The target was an intradiol ring-cleavage dioxygenase from Gammaproteobacteria, shown here as a sequence that may be a single domain of it. Enzymes of this family open the aromatic ring of catechols between the two hydroxyl-bearing carbons.

Target sequence: MKEYLPETASQTAGPYVHIGLAPDAAGFHIFEKNFGPVLTTADTAGERITIEGRVIDGSGTPVRDVLLEIWQANAAGRYNHPDDRQQHKAVDPAFRGWGRTCSDFTSGIWRFETIKPGPVVGRDGRLMAPHVNLWVVARGINIGLNTRMYFADEHEANASDPVLNLIEWEVRRKTLIAEREVRGTEVVYRFDIHLQGENETVFFDI

The site combined loops with one helical stretch. Pro119, Val121, Leu127 and Pro130 offered nonpolar surface, and Ala157 and Ser160 lay on the helical part. Charge was mixed: Glu47, Asp153, Glu154, Glu156 and Asp161 were acidic, while Lys89, Lys116 and Arg126 were basic. His88 added an aromatic, polar surface.

The binder was a nanobody, numbered sequentially along the chain shown.

Starting design: EVQLVESGGGLVQAGGSLRLSCVASGIISDDRVLAWYRQPPGNERDWVATIQGDVKIYADSVKGRFTVSRDNAKNTLYLQMNSLEPEDTATYYCWDYEEEIWGQGTLVTVSS

Predicted structure:
Amino acid sequence: MKEYLPETASQTAGPYVHIGLAPDAAGFHIFEKNFGPVLTTADTAGERITIEGRVIDGSGTPVRDVLLEIWQANAAGRYNHPDDRQQHKAVDPAFRGWGRTCSDFTSGIWRFETIKPGPVVGRDGRLMAPHVNLWVVARGINIGLNTRMYFADEHEANASDPVLNLIEWEVRRKTLIAEREVRGTEVVYRFDIHLQGENETVFFDI
Amino acid sequence: EVQLVESGGGLVQAGGSLRLSCVASGIISDDRVLAWYRQPPGNERDWVATIQGDVKIYADSVKGRFTVSRDNAKNTLYLQMNSLEPEDTATYYCWDYEEEIWGQGTLVTVSS
């Protein structure tokens, strides 16, 4: 299978991009035990959102025993990592920017509570659309899969995003865009991850 | 030395409008990433809006109410603020990603 983008400019070019795609490779220690599906505290800055979805196999069935990790910048567009030295962007000590969840065994739904990240500017000076990074491990996957989630309501930013624009077909780019839903006062972004098939999600080779 | 000078702040009633300017002493081009931040009293700086070329990205709290723009011939970044609310009260700063500098800020006070 050749659906990965081997060395997008974003993945290898700058400290901020590689931090967002692969926190372990950036020297971020995953040993901190208290990471869970809630990335925020009461003091966390930013617009509160829920991100949820299912991991779906090639037959259209939700995979039940899925582990996901999320990695994102804070509301100002700064990663909580020593290599992110953007002094103009506020560090939010109430936001670690990393979380881990398992899917619900019955429904297959995975869920994170977080904030919408600010935009990141890559080393090449190109502005990226707001996005989160996801790492997925499930039965039948030998190595964890890396993807990004973009926000459907960021139309102009998504259209100009340098990583999305490396994906040749628009139908493939759309697999990375989560649909926005309002449930009462809660804003939910729905992002199903398809492991195979015509709607297979784009994954990145780190 | 590149400098950024913000202006246009002041006291305005809720629901009102203001237009902020940020004049750069150096050249602003389309590939330059420029941004507005704001610092509410007693708080840290919050991101407001970023522009590069025709791409504009806004914090959700200001989306639909604020518009960022630039005039490269005048080396000026603008922030048009409409439907102002008391929570928009802050000192507003511009930021140039290439030069990595702040302006001195311009105070906006929105009264209820």
């Amino acid at each position: 299978m050749k659906e990965y983008l081997p060395e997008t400019a974003s993945q290898t070019a700058g400290p901020y991009v590689h931090i967002g795609l692969a926190p372990d490779a950036a020297g971020f220690h995953i040993f901190e035990k208290n990471f869970g599906p809630v990335l925020t505290t009461a003091d966390t800055a930013g617009e509160r959102i829920t991100i949820e979805g299912r991991v779906i196999d090639g037959s259209g069935t939700p995979v039940r025993d899925v582990l996901l990790e999320i990695w994102q910048a804070n509301a100002a567009g700064r990663y909580n990592h020593p290599d992110d030295r953007q002094q103009h962007k506020a560090v939010d000590p109430a936001f670690r920017g990393w979380g881990r969840t398992c899917s619900d065994f019955t429904s297959g739904i995975w869920r994170f509570e977080t904030i919408k990240p600010g935009p990141v500017v890559g080393r090449d000076g190109r502005l990226m659309a707001p996005h989160v990074n996801l790492w997925v491990v499930a039965r039948g996957i030998n190595i964890g899969l890396n993807t990004r989630m973009y926000f459907a309501d960021e139309h102009e930013a998504n259209a100009s995003d340098p990583v999305l624009n490396l994906i040749e077909w628009e139908v493939r780019r759309k697999t990375l865009i989560a649909e926005r839903e309002v449930r009462g006062t809660e804003v939910v972004y729905r992002f199903d991850i398809h492991l195979q098939g015509e709607n297979e999600t784009v994954f990145f080779d780190i | 030395e590149v400098q950024l000078v913000e202006s246009g702040g002041g006291l305005v009633q809720a629901g009102g409008s203001l237009r902020l300017s940020c004049v750069a002493s150096g050249i602003i081009s389309d590939d330059r990433v420029l941004a507005w931040y704001r610092q509410p009293p007693g708080n840290e700086r919050d991101w407001v809006a970023t522009i590069q070329g025709d791409v504009k990205i806004y914090a959700d709290s200001v989306k639909g109410r604020f518009t960022v723009s630039r005039d490269n011939a005048k080396n000026t970044l603008y922030l048009q603020m409409n439907s102002l609310e008391p929570e928009d009260t802050a000192t507003y700063y511009c930021w140039d990603y290439e030069e990595e500098i702040w302006g001195q800020g311009t105070l906006v006070t929105v009264s209820s």

Both the structures and the binding outcomes described here were computed from models of the target–binder complex; none was measured. In the starting model, binder residues Thr50, Gln52, Val55 and Ile57 of CDR2 covered the target's Leu127 and its surroundings. Trp95 and Tyr97 of CDR3 lay against His88, and Val33 of CDR1 met Val121. In the framework, Trp47 rested on Ala76, Gly118 and Pro119, while Asp60 and Lys63 formed salt bridges with the target's Lys116 and Glu154.

The first round tested the replacement T50V in CDR2, where Thr50 had lain against the target's Leu127. The variant outperformed the starting design in silico and became the best design so far. Val50 kept the Leu127 contact, and the binder's Trp47 gained a hydrogen bond to the backbone of Ala75. Valine is about the size of threonine but lacks its hydroxyl, which probably suited a leucine neighbor better.

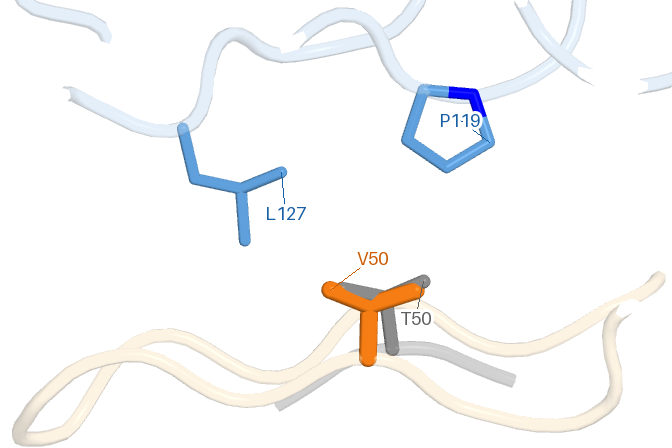
Close-up of T50V, with the old binder side chain in gray, the new one in orange, and the target's Pro119 and Leu127 in blue. The close-ups each come from a single predicted structure, whose polar contacts are dashed; a bond that most other predictions lack is treated as absent in the text.

The second round, built on the Val50 design, combined D31N, Q52Y and I57N. Asp31 had made only marginal contact with Gly125; Gln52 had hydrogen-bonded to the backbone of Gly125 and Leu127 and lain against Leu127; Ile57 had covered Pro119, Leu127 and Ala157. The calculation strongly disfavored the trio, and Val50 remained the only change carried forward. The model gave no dependable placement for the new side chains. Putting a polar asparagine in place of Ile57 on a nonpolar patch may have contributed, but the three effects could not be separated.

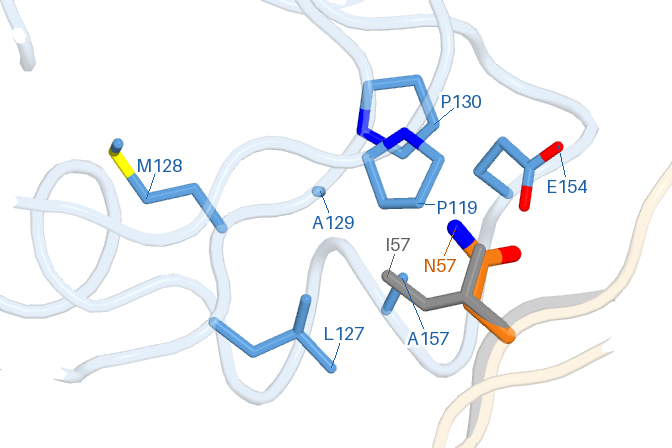
Close-up of I57N, laid onto the earlier design's pose, with the target's Pro119, Leu127, Met128, Ala129, Pro130, Glu154 and Ala157.

Next came K56R alone, at a CDR2 position where the lysine had only grazed the target's Glu156. The replacement was predicted to be harmless, leaving binding about level, and it was not adopted. Arg56 formed no lasting contact with the target. Both side chains are positively charged, so little may have changed in practice.

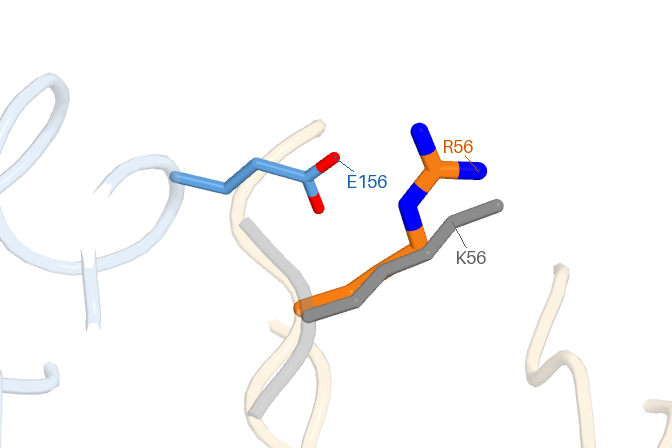
Close-up of K56R, with the target's Glu156.

The fourth round joined V55L, I57P and Y97T. Val55 had touched Ser160, Ile57 had covered Pro119, Leu127 and Ala157, and Tyr97 had lain against His88 and Val121. Binding was predicted to weaken greatly, so the best design so far was retained. No reliable arrangement of the interface emerged. Threonine at 97 gave up an aromatic ring beside His88, a possible part of the loss, though the blame could not be divided.

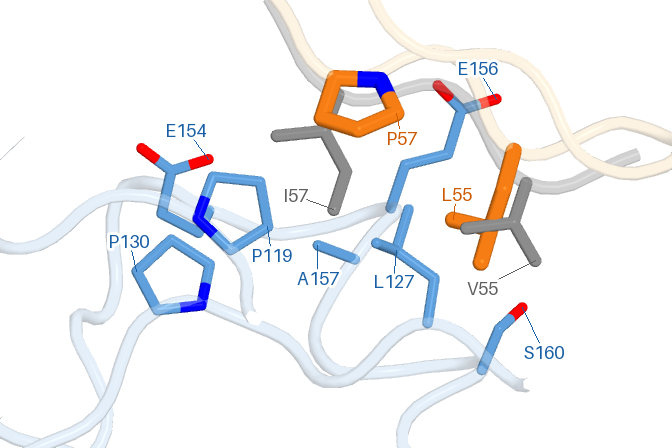
Close-up of I57P and V55L, with the target's Pro119, Leu127, Pro130, Glu154, Glu156, Ala157 and Ser160.

Q52Y, I57D and Y97L were then tried together. They replaced the glutamine bonded to the backbone of Gly125 and Leu127, the isoleucine on Pro119, Leu127 and Ala157, and the tyrosine against His88 and Val121. The variant underperformed the best design so far by a wide margin in silico and was dropped. Its binding pose was too uncertain to read contacts from. A charged aspartate facing the nonpolar surface once covered by Ile57 was a plausible contributor.

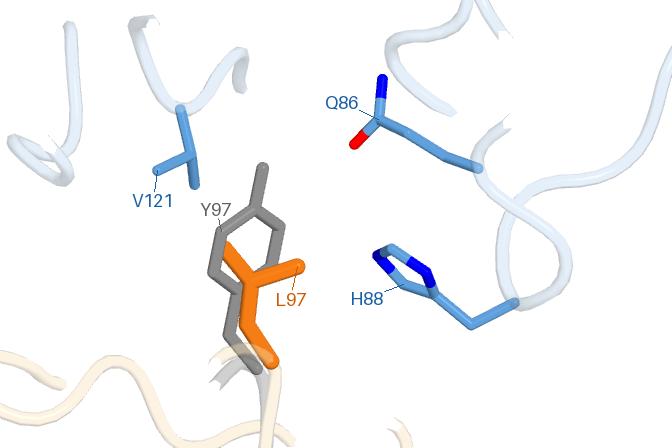
Close-up of Y97L, laid onto the earlier design's pose, with the target's Gln86, His88 and Val121.

The sixth round returned to a single replacement, V55T, where the valine had rested on the target's Ser160. The calculation neither favored nor disfavored it, and Val55 stayed. Thr55 kept the same contact. The two side chains are similar in size, and a hydroxyl was probably tolerable beside a serine.

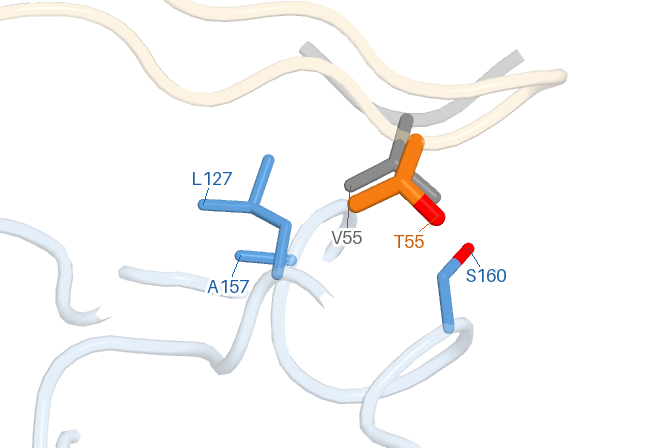
Close-up of V55T, with the target's Leu127, Ala157 and Ser160.

V50T, I57V and Y97D followed as a set. Val50 had touched Leu127, Ile57 had covered Pro119, Leu127 and Ala157, and Tyr97 had met His88 and Val121. The combination was predicted to weaken binding, and none of it was kept. Thr50 still met Leu127, Val57 reached Pro119 and Pro130, and Asp97 touched only Val121. Trp47 lost its hydrogen bond to Ala75, and Asp60 its salt bridge with Lys116. The shorter side chain at 57 may have covered less nonpolar surface, but the round did not isolate it.

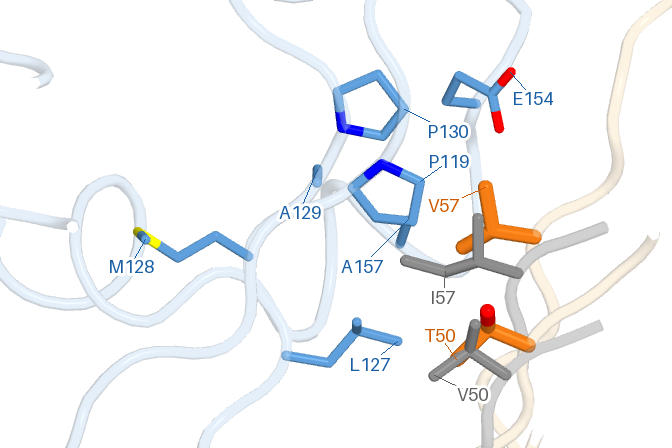
Close-up of I57V and V50T, with the target's Pro119, Leu127, Met128, Ala129, Pro130, Glu154 and Ala157.

The eighth round grouped V33T, K56N and Y97F. Val33 had lain against Val121, Lys56 had brushed Glu156, and Tyr97 had contacted His88 and Val121. In silico the group fell far short of the best design so far, which went forward unchanged. Yet Thr33 hydrogen-bonded to the backbone of Gly125, Asn56 still grazed Glu156, and Phe97 touched His88, Lys89 and Val121. Losing the nonpolar pairing of Val33 with Val121 may have hurt, but the contacts did not account for so large a drop.

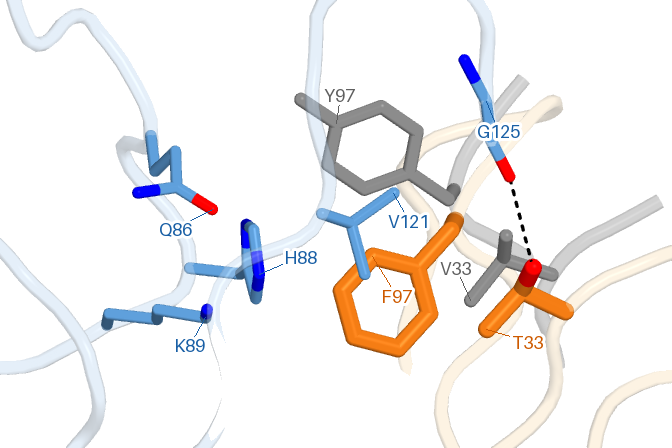
Close-up of Y97F and V33T, with the target's Gln86, His88, Lys89, Val121 and Gly125.

V50F, Q52Y and W95T were combined next. Val50 had met Leu127, Gln52 had held the backbone of Gly125 and Leu127, and Trp95 had both hydrogen-bonded to His88 and lain against it. This set was predicted to be severely harmful and was set aside. The model could not fix the new side chains in place. Threonine cannot supply the broad aromatic surface that tryptophan gave His88, one likely factor among three changes.

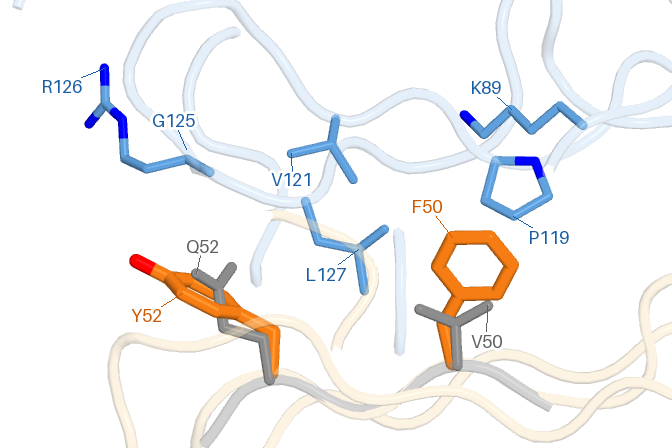
Close-up of Q52Y and V50F, laid onto the earlier design's pose, with the target's Lys89, Pro119, Val121, Gly125, Arg126 and Leu127.

Another triple set, Q52L, W95F and Y97L, altered the same backbone-bonding glutamine, the tryptophan on His88, and the tyrosine touching His88 and Val121. The calculation disfavored it heavily, and the best design so far stood. Again no trustworthy pose was obtained. Neither leucine nor phenylalanine has a side chain able to hydrogen-bond, so the polar contacts of Gln52 and Trp95 could not have been preserved, which may explain part of the result.

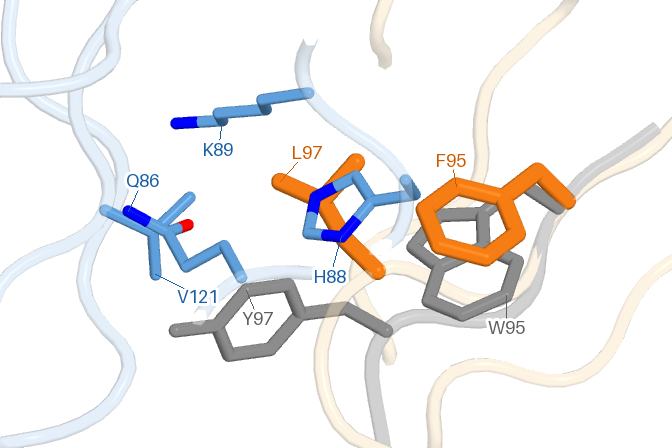
Close-up of Y97L and W95F, laid onto the earlier design's pose, with the target's Gln86, His88, Lys89 and Val121.

The eleventh round brought together V50E, Q52M and I57A, all in CDR2. The old residues had shared Leu127, with Gln52 also bonded to the backbone there and at Gly125, and Ile57 extending to Pro119 and Ala157. Predicted binding was much weaker, and nothing was carried forward. The interface was left without a settled model. A negative charge at 50, next to leucine, was probably unfavorable, although its share remained unknown.

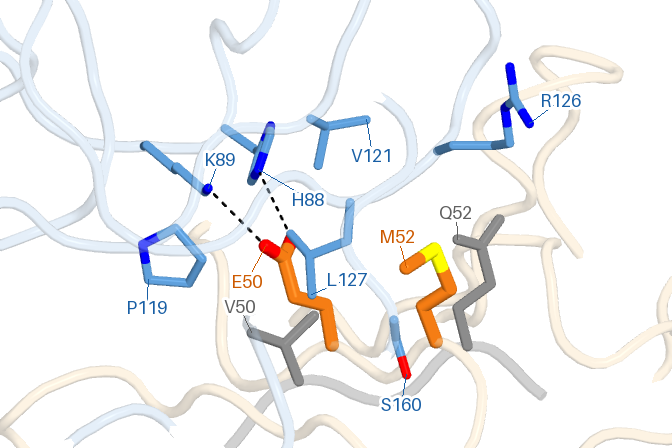
Close-up of Q52M and V50E, with the target's His88, Lys89, Pro119, Val121, Arg126, Leu127 and Ser160.

D31S, W95Y and Y97F were then introduced. Asp31 had scarcely reached Gly125, Trp95 had hydrogen-bonded to and covered His88, and Tyr97 had touched His88 and Val121. The trio underperformed in silico, and the best design so far was kept. Tyr95 retained both interactions with His88, Phe97 added Lys89 to its contacts, and Ser31 made no steady contact. Tyrosine's smaller aromatic surface might have mattered, but the contacts offered no clear explanation.

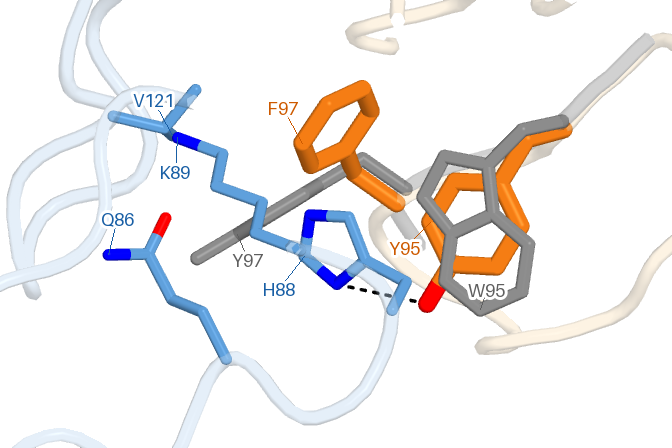
Close-up of Y97F and W95Y, with the target's Gln86, His88, Lys89 and Val121.

D31Q was examined by itself, at the CDR1 position whose aspartate had only skirted Gly125. Its predicted effect was neutral, and Asp31 was retained. Gln31 was equally marginal. With so little contact before or after, removing the charge probably had little to act on.

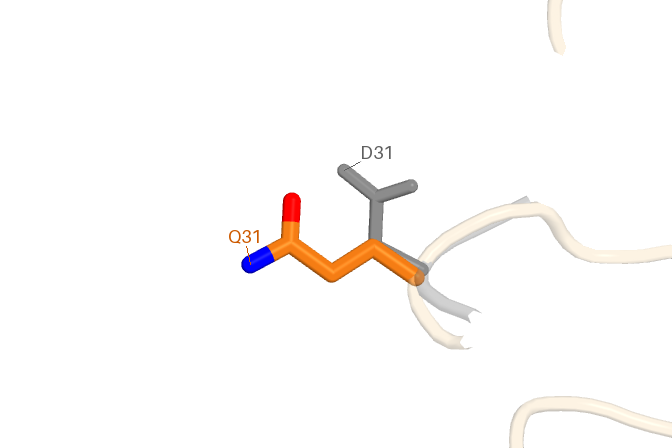
Close-up of D31Q; no target residue lies close enough to be drawn.

The next round combined V55M, K56R and Y97D. Val55 had touched Ser160, Lys56 had grazed Glu156, and Tyr97 had lain against His88 and Val121. The set was predicted to strengthen binding, and all three replacements joined Val50 in the best design so far. Met55 spread over Leu127, Met128, Ala129, Ala157, Ser160 and Asp161, and Arg56 formed a salt bridge with Glu156, while Asp97 kept only slight contact with His88 and Val121. Methionine's longer nonpolar side chain and the new charge pairing probably outweighed the reduced contact at 97, though the gain belonged to the set.

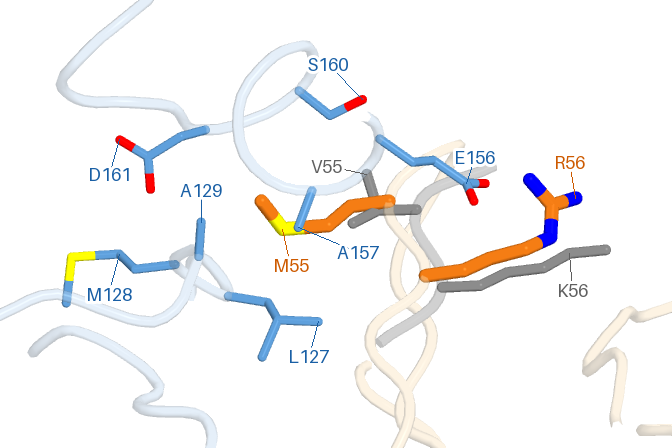
Close-up of V55M and K56R, with the target's Leu127, Met128, Ala129, Glu156, Ala157, Ser160 and Asp161.

V50Y was tested on this updated design, in which Val50 touched Pro119 and Leu127. It was predicted to make no real difference, and Val50 remained. Tyr50 kept both contacts and added a hydrogen bond to His88. Why that addition brought no predicted benefit was not evident from the contacts.

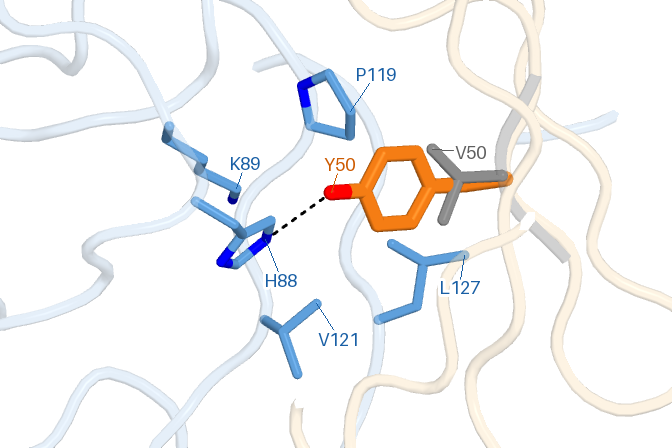
Close-up of V50Y, with the target's His88, Lys89, Pro119, Val121 and Leu127.

The best design overall was therefore the one carrying T50V, V55M, K56R and Y97D, predicted to bind far better than the starting design.

Final design: EVQLVESGGGLVQAGGSLRLSCVASGIISDDRVLAWYRQPPGNERDWVAVIQGDMRIYADSVKGRFTVSRDNAKNTLYLQMNSLEPEDTATYYCWDDEEEIWGQGTLVTVSS

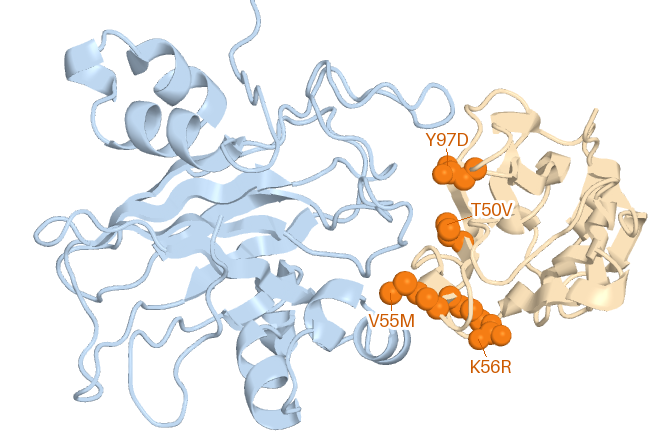
The whole final complex, with the target in pale blue, the binder in pale orange, and the side chains that differ from the start as orange spheres.

Taken together, the predictions favored a nonpolar CDR2 surface over the target's Pro119 and Leu127. At 50, valine improved on threonine when tested alone and tyrosine matched it, whereas glutamate appeared only in a strongly disfavored set. At 57, isoleucine was never bettered: valine, alanine, proline, asparagine and aspartate all sat in losing combinations. At 55, threonine was neutral, and a long, nonpolar methionine belonged to a winning set.

Polar groups were favored where they had a definite partner. Gln52, bonded to the backbone of Gly125 and Leu127, was best left alone, since every set replacing it fared far worse. Arginine at 56 was neutral alone but paired with Glu156 in the winning set. Trp95 suited His88, and no set that changed it succeeded. Lys63 and Asp60, never altered, formed salt bridges with Glu154 and Lys116.

Other positions gave weaker guidance. Residue 31 tolerated glutamine, and Val33 was changed only within one losing set. Aspartate at 97 appeared in both a losing and a winning set, so its own effect remained open. The predictions advised against polar or charged side chains facing Leu127 without a partner, and against giving up the contacts of Gln52 or Trp95, with the caution that most of these losses came from combined replacements.